Variants of a minibinder against a protein-tyrosine-phosphatase

The target is a protein-tyrosine-phosphatase from Pseudomonadota.

Target sequence: MSAQIVLPEDRPLRVLFVCTGNICRSPTAEAVARRLFAAAGLDGRVEFDSAGTHGYHVGEAPDPRAMAFAAKHGYDLSGLRARRVEVDDFARFDLLLAMDRGHHAQMLAMCPTERAHRVAMFTGFADEVADRDVPDPYYGGEDGFREVLDLCERGVRGLLGTVETGR

Starting binder sequence: QLSERLRRLREELAEAAREAIRRGRRSLFREAFFRIGMEFLASNSSGEETDQLFAMFRDFHERIARALQ

All structures and binding effects here are computed rather than measured, so they may be mistaken.

1. What does a negative charge in a binder loop do, as in p.Asn44Asp? Result: the mutant is predicted to bind better than the starting design. Neither asparagine nor aspartate keeps up a contact with the target here, so the interface does not explain the gain. This mutant becomes the current lead, and Asp44 is carried forward.

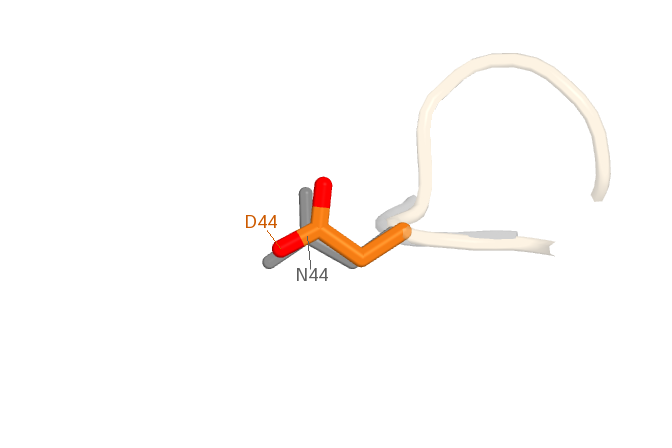
The binder's p.Asn44Asp, with the old side chain gray and the new one orange; target residues, blue in the close-ups, are too distant to appear here. Here and below, any dashes link polar atoms that lie close in one sampled model; a bond that most other predictions lack is treated as absent in the text.

2. Does it matter if p.Glu62Asp shortens an acidic side chain in the binder's helix 3? Result: computed binding is about unchanged. Glu62 only grazes the target's loop residues Tyr138 and Tyr139, and Asp62 grazes just Tyr138. With the charge preserved and the contact so marginal, there is probably little to lose. The current lead keeps Glu62.

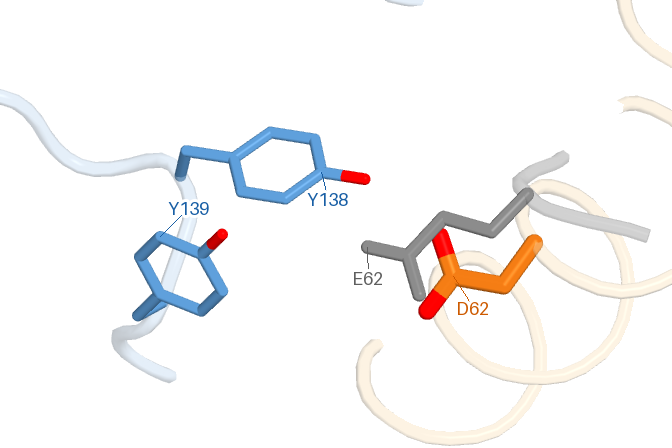
The mutation p.Glu62Asp beside the target's Tyr138 and Tyr139.

3. Suppose p.Phe57Leu trades an aromatic ring in helix 3 for a smaller hydrophobic group: what follows? Result: computed binding goes down sharply. Phe57 rests against the target's Asp63, Pro64 and Arg65, where a loop runs into a helix, whereas the leucine mutant cannot be placed reliably on the target. A flat ring suits the surfaces of proline and arginine, so hydrophobicity alone may not be enough.

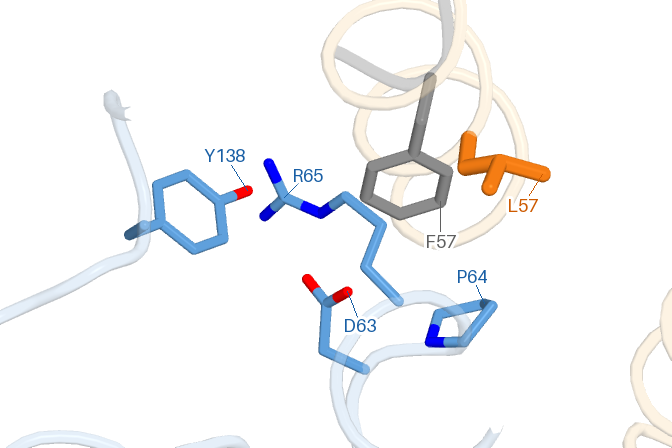
The mutation p.Phe57Leu with the target's Asp63, Pro64, Arg65 and Tyr138.

4. How does a charge reversal in helix 3, p.Asp51Lys, fare? Result: this mutant is predicted to bind far worse than the current lead. Asp51 forms a hydrogen bond to the backbone of the target's Glu142, and with lysine no dependable binding arrangement emerges. A positive charge may look attractive near a glutamate, but the lysine side chain cannot accept a backbone hydrogen bond, which is a plausible cause of the loss.

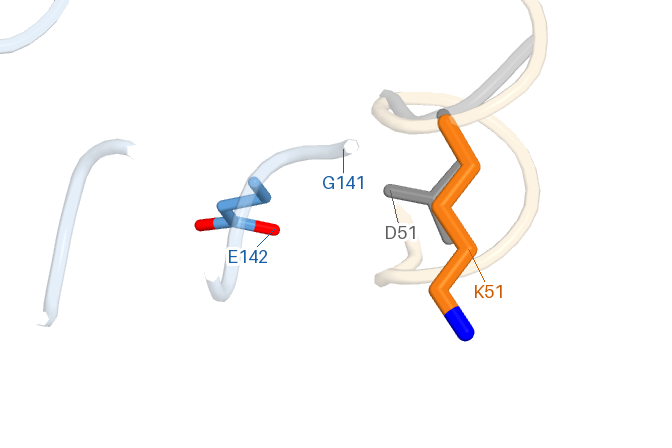
The p.Asp51Lys mutant laid onto the current lead's pose, with the target's Gly141 and Glu142.

5. What happens when p.Phe34Ala cuts a helix 2 side chain back to a methyl group? Result: computed binding goes down. Phe34 lies against Met67 and Ala68 on a target helix, while alanine merely brushes Pro64 and Met67. Packing is also lost between the binder's Arg30, Phe57 and Arg58 and the target's Glu60, Asp63 and Tyr138, respectively. The ring may therefore help seat the whole binder as well as cover its own patch.

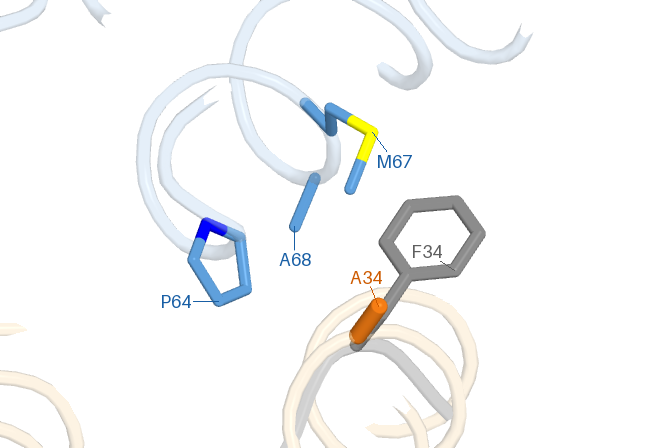
The mutation p.Phe34Ala near the target's Pro64, Met67 and Ala68.

6. And what of a small branched residue at the same position, p.Phe34Val? Result: the mutant is predicted to bind much worse than the current lead. Where phenylalanine covers the target's Met67 and Ala68, valine leaves the binder's placement uncertain. Its short reach and modest helix propensity could both contribute, though there are no trustworthy contacts to show why it costs more than alanine.

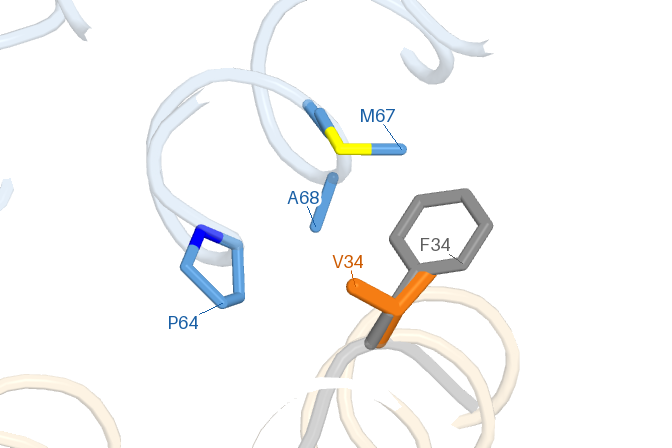
The mutation p.Phe34Val with the target's Pro64, Met67 and Ala68.

7. How does the binder respond to exchanging one isomer for another in helix 2, p.Leu41Ile? Result: computed binding goes down steeply. Leu41 sits against the target's Ala68, and the isoleucine mutant yields no convincing complex. The two side chains are equal in size and similarly hydrophobic, so shape is the likely issue: branching next to the backbone may spoil the fit or strain the helix.

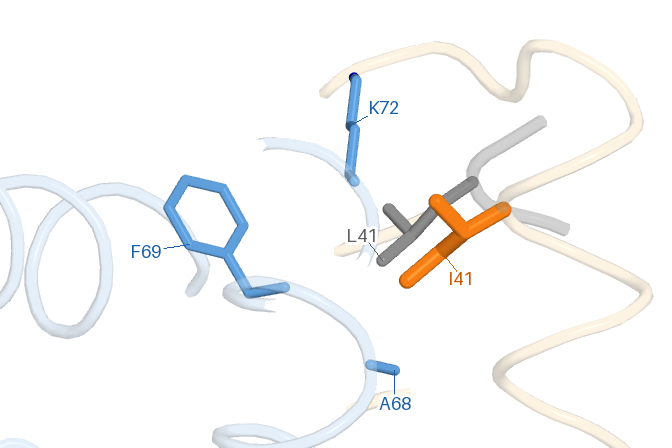
The mutation p.Leu41Ile beside the target's Ala68, Phe69 and Lys72.

8. What does a smaller, polar ring do in helix 2, with p.Phe34His? Result: it is predicted to bind worse than the current lead. Histidine retains phenylalanine's contact with the target's Met67 but gives up Ala68. The binder's Arg30 gains a hydrogen bond to the target backbone at Ala61 while losing its packing against Glu60, and the binder's Phe57 loses the target's Asp63. This nonpolar patch seems to prefer the larger, oilier ring.

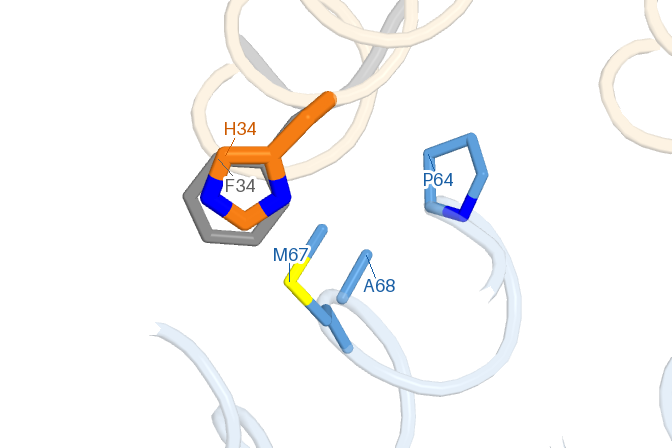
The mutation p.Phe34His alongside the target's Pro64, Met67 and Ala68.

9. What if p.Leu41Asp puts an acid into helix 2? Result: far worse binding is predicted. Leucine's contact with the target's Ala68 gives way to a complex too uncertain to interpret. An alanine methyl group offers a carboxylate nothing in return for shedding water. Taken with the isoleucine mutant, this suggests that the site needs both leucine's shape and its nonpolar character.

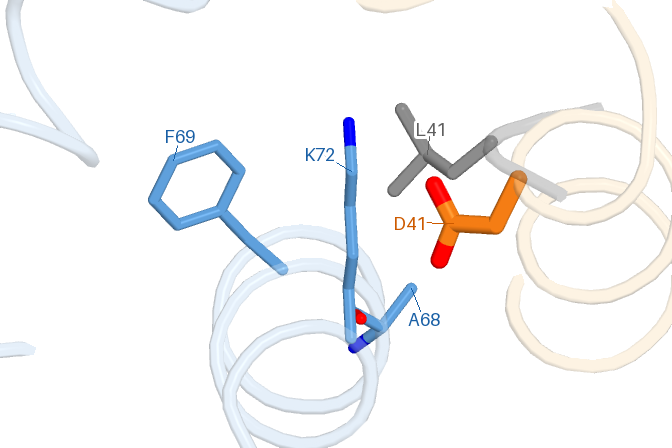
The p.Leu41Asp mutant superimposed on the current lead's pose, with the target's Ala68, Phe69 and Lys72.

10. Where does p.Arg30Val, replacing a long basic side chain in helix 2 with a short nonpolar one, leave us? Result: computed binding goes down a long way. Arg30 forms a salt bridge with the target's loop residue Glu60 and leans on both Glu60 and Pro64. The mutant has no well-defined position on the target, probably because valine supplies neither the charge nor the reach.

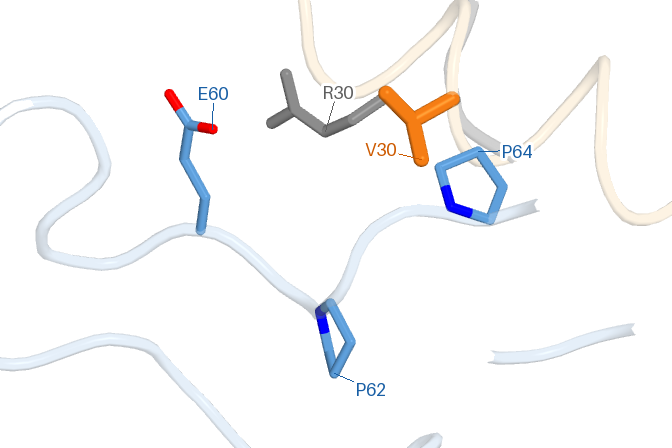
The p.Arg30Val mutant laid onto the current lead's pose, with the target's Glu60, Pro62 and Pro64.

11. What is the effect of adding a hydroxyl group in helix 3 through p.Phe54Tyr? Result: the mutant is predicted to bind far worse. Phe54 nestles among the target's Arg65, Gly141, Glu142 and Phe145, but with tyrosine the binding geometry becomes unreliable. A reasonable inference is that this site accommodates a plain ring and poorly tolerates extra bulk or polarity at its tip.

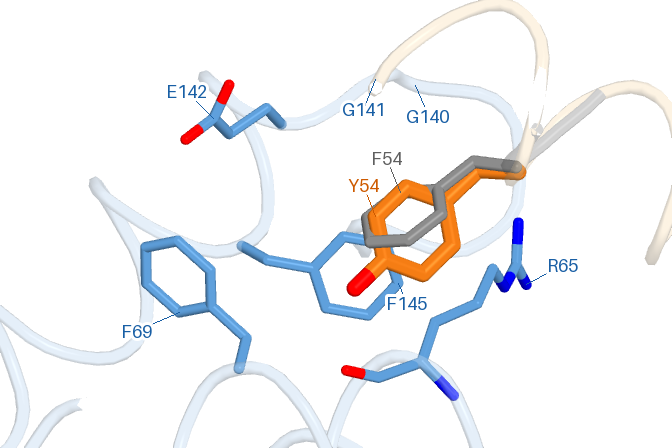
The p.Phe54Tyr mutant overlaid on the current lead's pose, with target residues including Arg65, Gly141, Glu142 and Phe145.

12. How do two positive residues compare in helix 3, when the mutation is p.Arg58Lys? Result: computed binding goes down markedly. Although near the target's like-charged Arg65, Arg58 lies against the target's Tyr138 and Tyr139 and donates a hydrogen bond to the backbone of Gly140. The lysine mutant cannot be positioned with confidence. Arginine's flat guanidinium group, suited to both aromatic packing and hydrogen bonding, appears to matter beyond its charge.

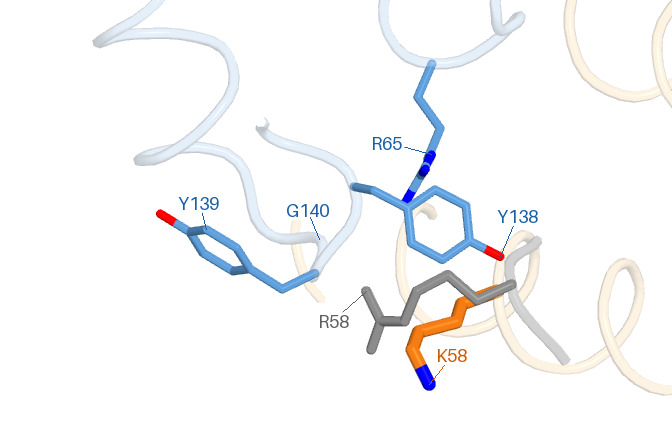
The mutation p.Arg58Lys with the target's Arg65, Tyr138, Tyr139 and Gly140.

13. What comes of adding a methyl group to helix 2 with p.Gly37Ala? Result: computed binding goes up. Glycine and alanine alike make only glancing contact with the target's Ala68, so no new interaction accounts for the gain. Alanine favors a helix more than glycine does and may steady the neighboring interface residues. The current lead now carries Ala37 as well as Asp44.

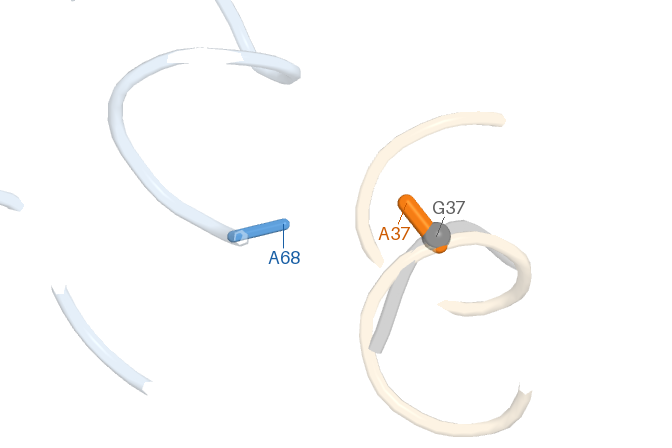
The mutation p.Gly37Ala next to the target's Ala68.

14. How does a flexible hydrophobic chain perform in helix 3, as in p.Phe57Met? Result: this mutant is predicted to bind much worse than the current lead. Phenylalanine spans the target's Asp63, Pro64 and Arg65, whereas methionine gives no credible bound structure. As with leucine, the likely shortcoming is the absence of a broad, rigid aromatic face.

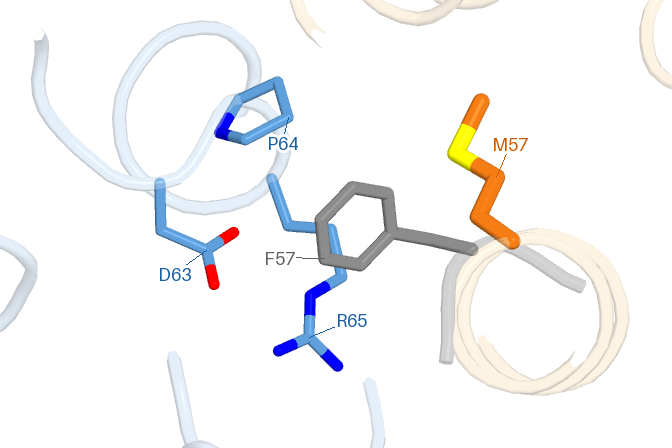
The p.Phe57Met mutant superimposed on the current lead's pose, with the target's Asp63, Pro64 and Arg65.

15. What if p.His61Asp introduces an acid further along helix 3? Result: the mutant is predicted to bind better. Both histidine and aspartate only skim the target's Tyr138, so the contacts leave the gain unexplained. A favorable charge interaction with the binder's own Arg58, about a turn away, is one possibility. Asp61 joins Ala37 and Asp44 in the current lead.

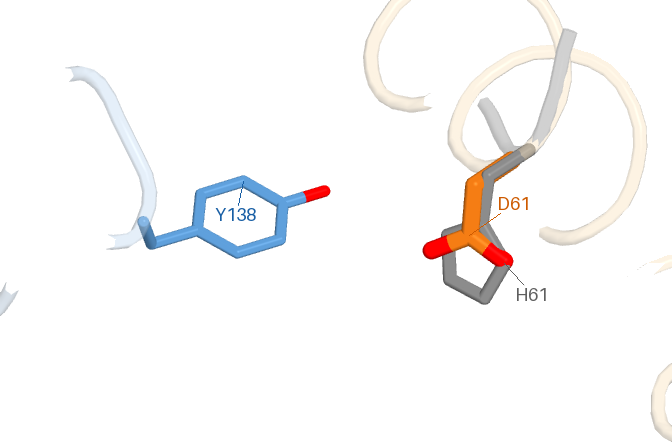
The mutation p.His61Asp near the target's Tyr138.

16. What does p.Phe34Ile, a bulky aliphatic replacement in helix 2, do to this lead? Result: computed binding goes down. Phe34 here contacts the target's Pro64, Met67 and Ala68; isoleucine keeps Pro64 and Met67 but misses Ala68. Alanine and histidine also miss it, which suggests that phenylalanine's advantage lies in covering the whole patch.

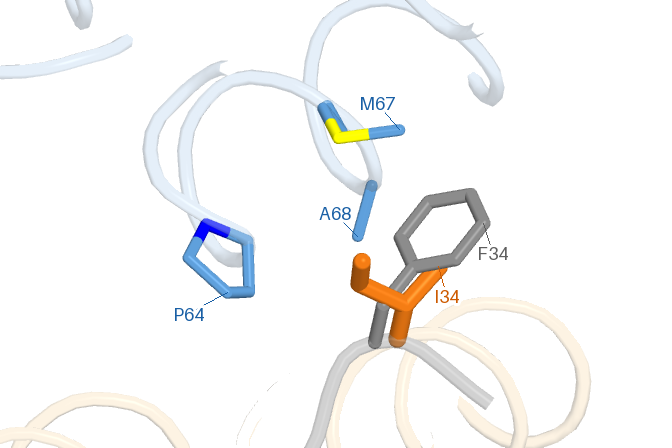
The mutation p.Phe34Ile beside the target's Pro64, Met67 and Ala68.

17. How does p.Phe54Tyr fare now that the binder carries Ala37 and Asp61? Result: once again, it is predicted to bind far worse. This time tyrosine preserves phenylalanine's packing against the target's Arg65, Glu142 and Phe145 and adds a hydrogen bond to the Arg65 backbone. The binder's Arg58 also gains one to the target backbone at Tyr139. These contacts do not explain the loss, though burying the hydroxyl may cost more than the new bonds repay.

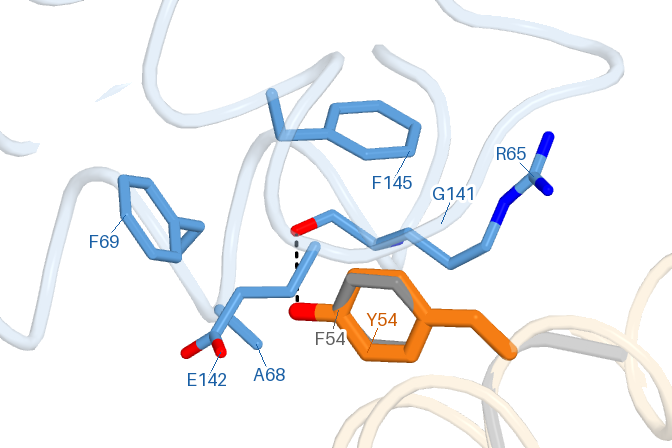
The mutation p.Phe54Tyr among target residues including Arg65, Glu142 and Phe145.

18. What happens when p.Arg58Trp places a large aromatic group in helix 3? Result: computed binding goes down heavily. Tryptophan still lies against the target's Tyr138 and Tyr139 and removes the like charge near Arg65, and the binder's Leu41 gains contact with the target's Lys72. However, the hydrogen bond to the target backbone at Gly140 disappears. Together with the lysine mutant, this points to a need for arginine's particular reach and hydrogen-bonding geometry.

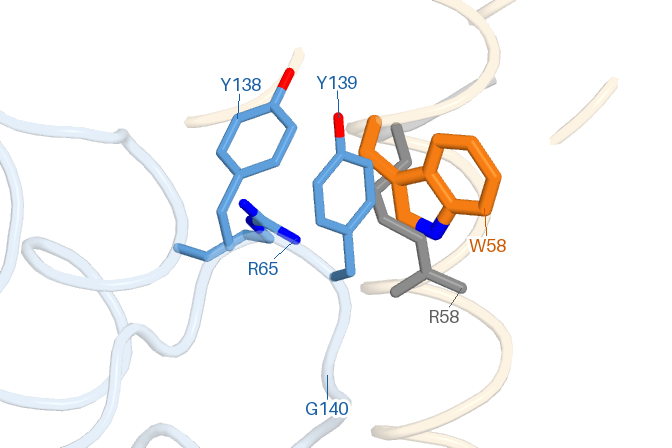
The mutation p.Arg58Trp with the target's Arg65, Tyr138, Tyr139 and Gly140.

The best design overall is mutant 15, which combines p.Gly37Ala, p.Asn44Asp and p.His61Asp and is predicted to bind far better than the starting design.

Final binder sequence: QLSERLRRLREELAEAAREAIRRGRRSLFREAFFRIAMEFLASDSSGEETDQLFAMFRDFDERIARALQ

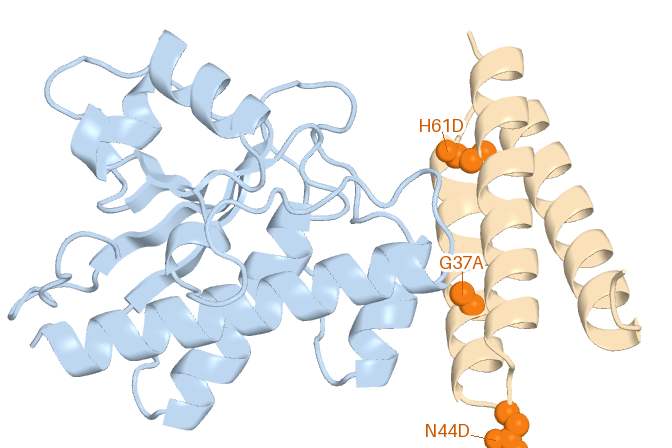
The whole final complex, with the target pale blue, the binder pale orange and the side chains from p.Gly37Ala, p.Asn44Asp and p.His61Asp as orange spheres.

What, then, does this target want from a binder? The predictions favor closely fitted nonpolar side chains along the target helix that begins at Pro64. The binder's Phe34 covers the target's Pro64, Met67 and Ala68, its Phe57 covers Pro64 and Arg65, and its Phe54 fits among Arg65, Glu142 and Phe145. Each does best as phenylalanine among the residues tried, and binder position 41 does best as leucine, against the target's Ala68. The binder's Phe33, Met38 and Thr50 also pack at the interface, but their preferences are untested.

Around this core, the predictions favor specific polar partners: the binder's Arg30 for a salt bridge to the target's Glu60, its Asp51 for the target backbone at Glu142, and its Arg58 for the target's Tyr138, Tyr139 and Gly140. They argue against shrinking the rings or making them polar, putting isoleucine or an acid at position 41, and replacing those polar partners, even with a like charge in the case of Arg58. The computed gains come from positions with little or no target contact, with alanine at binder position 37 and aspartate at 44 and 61.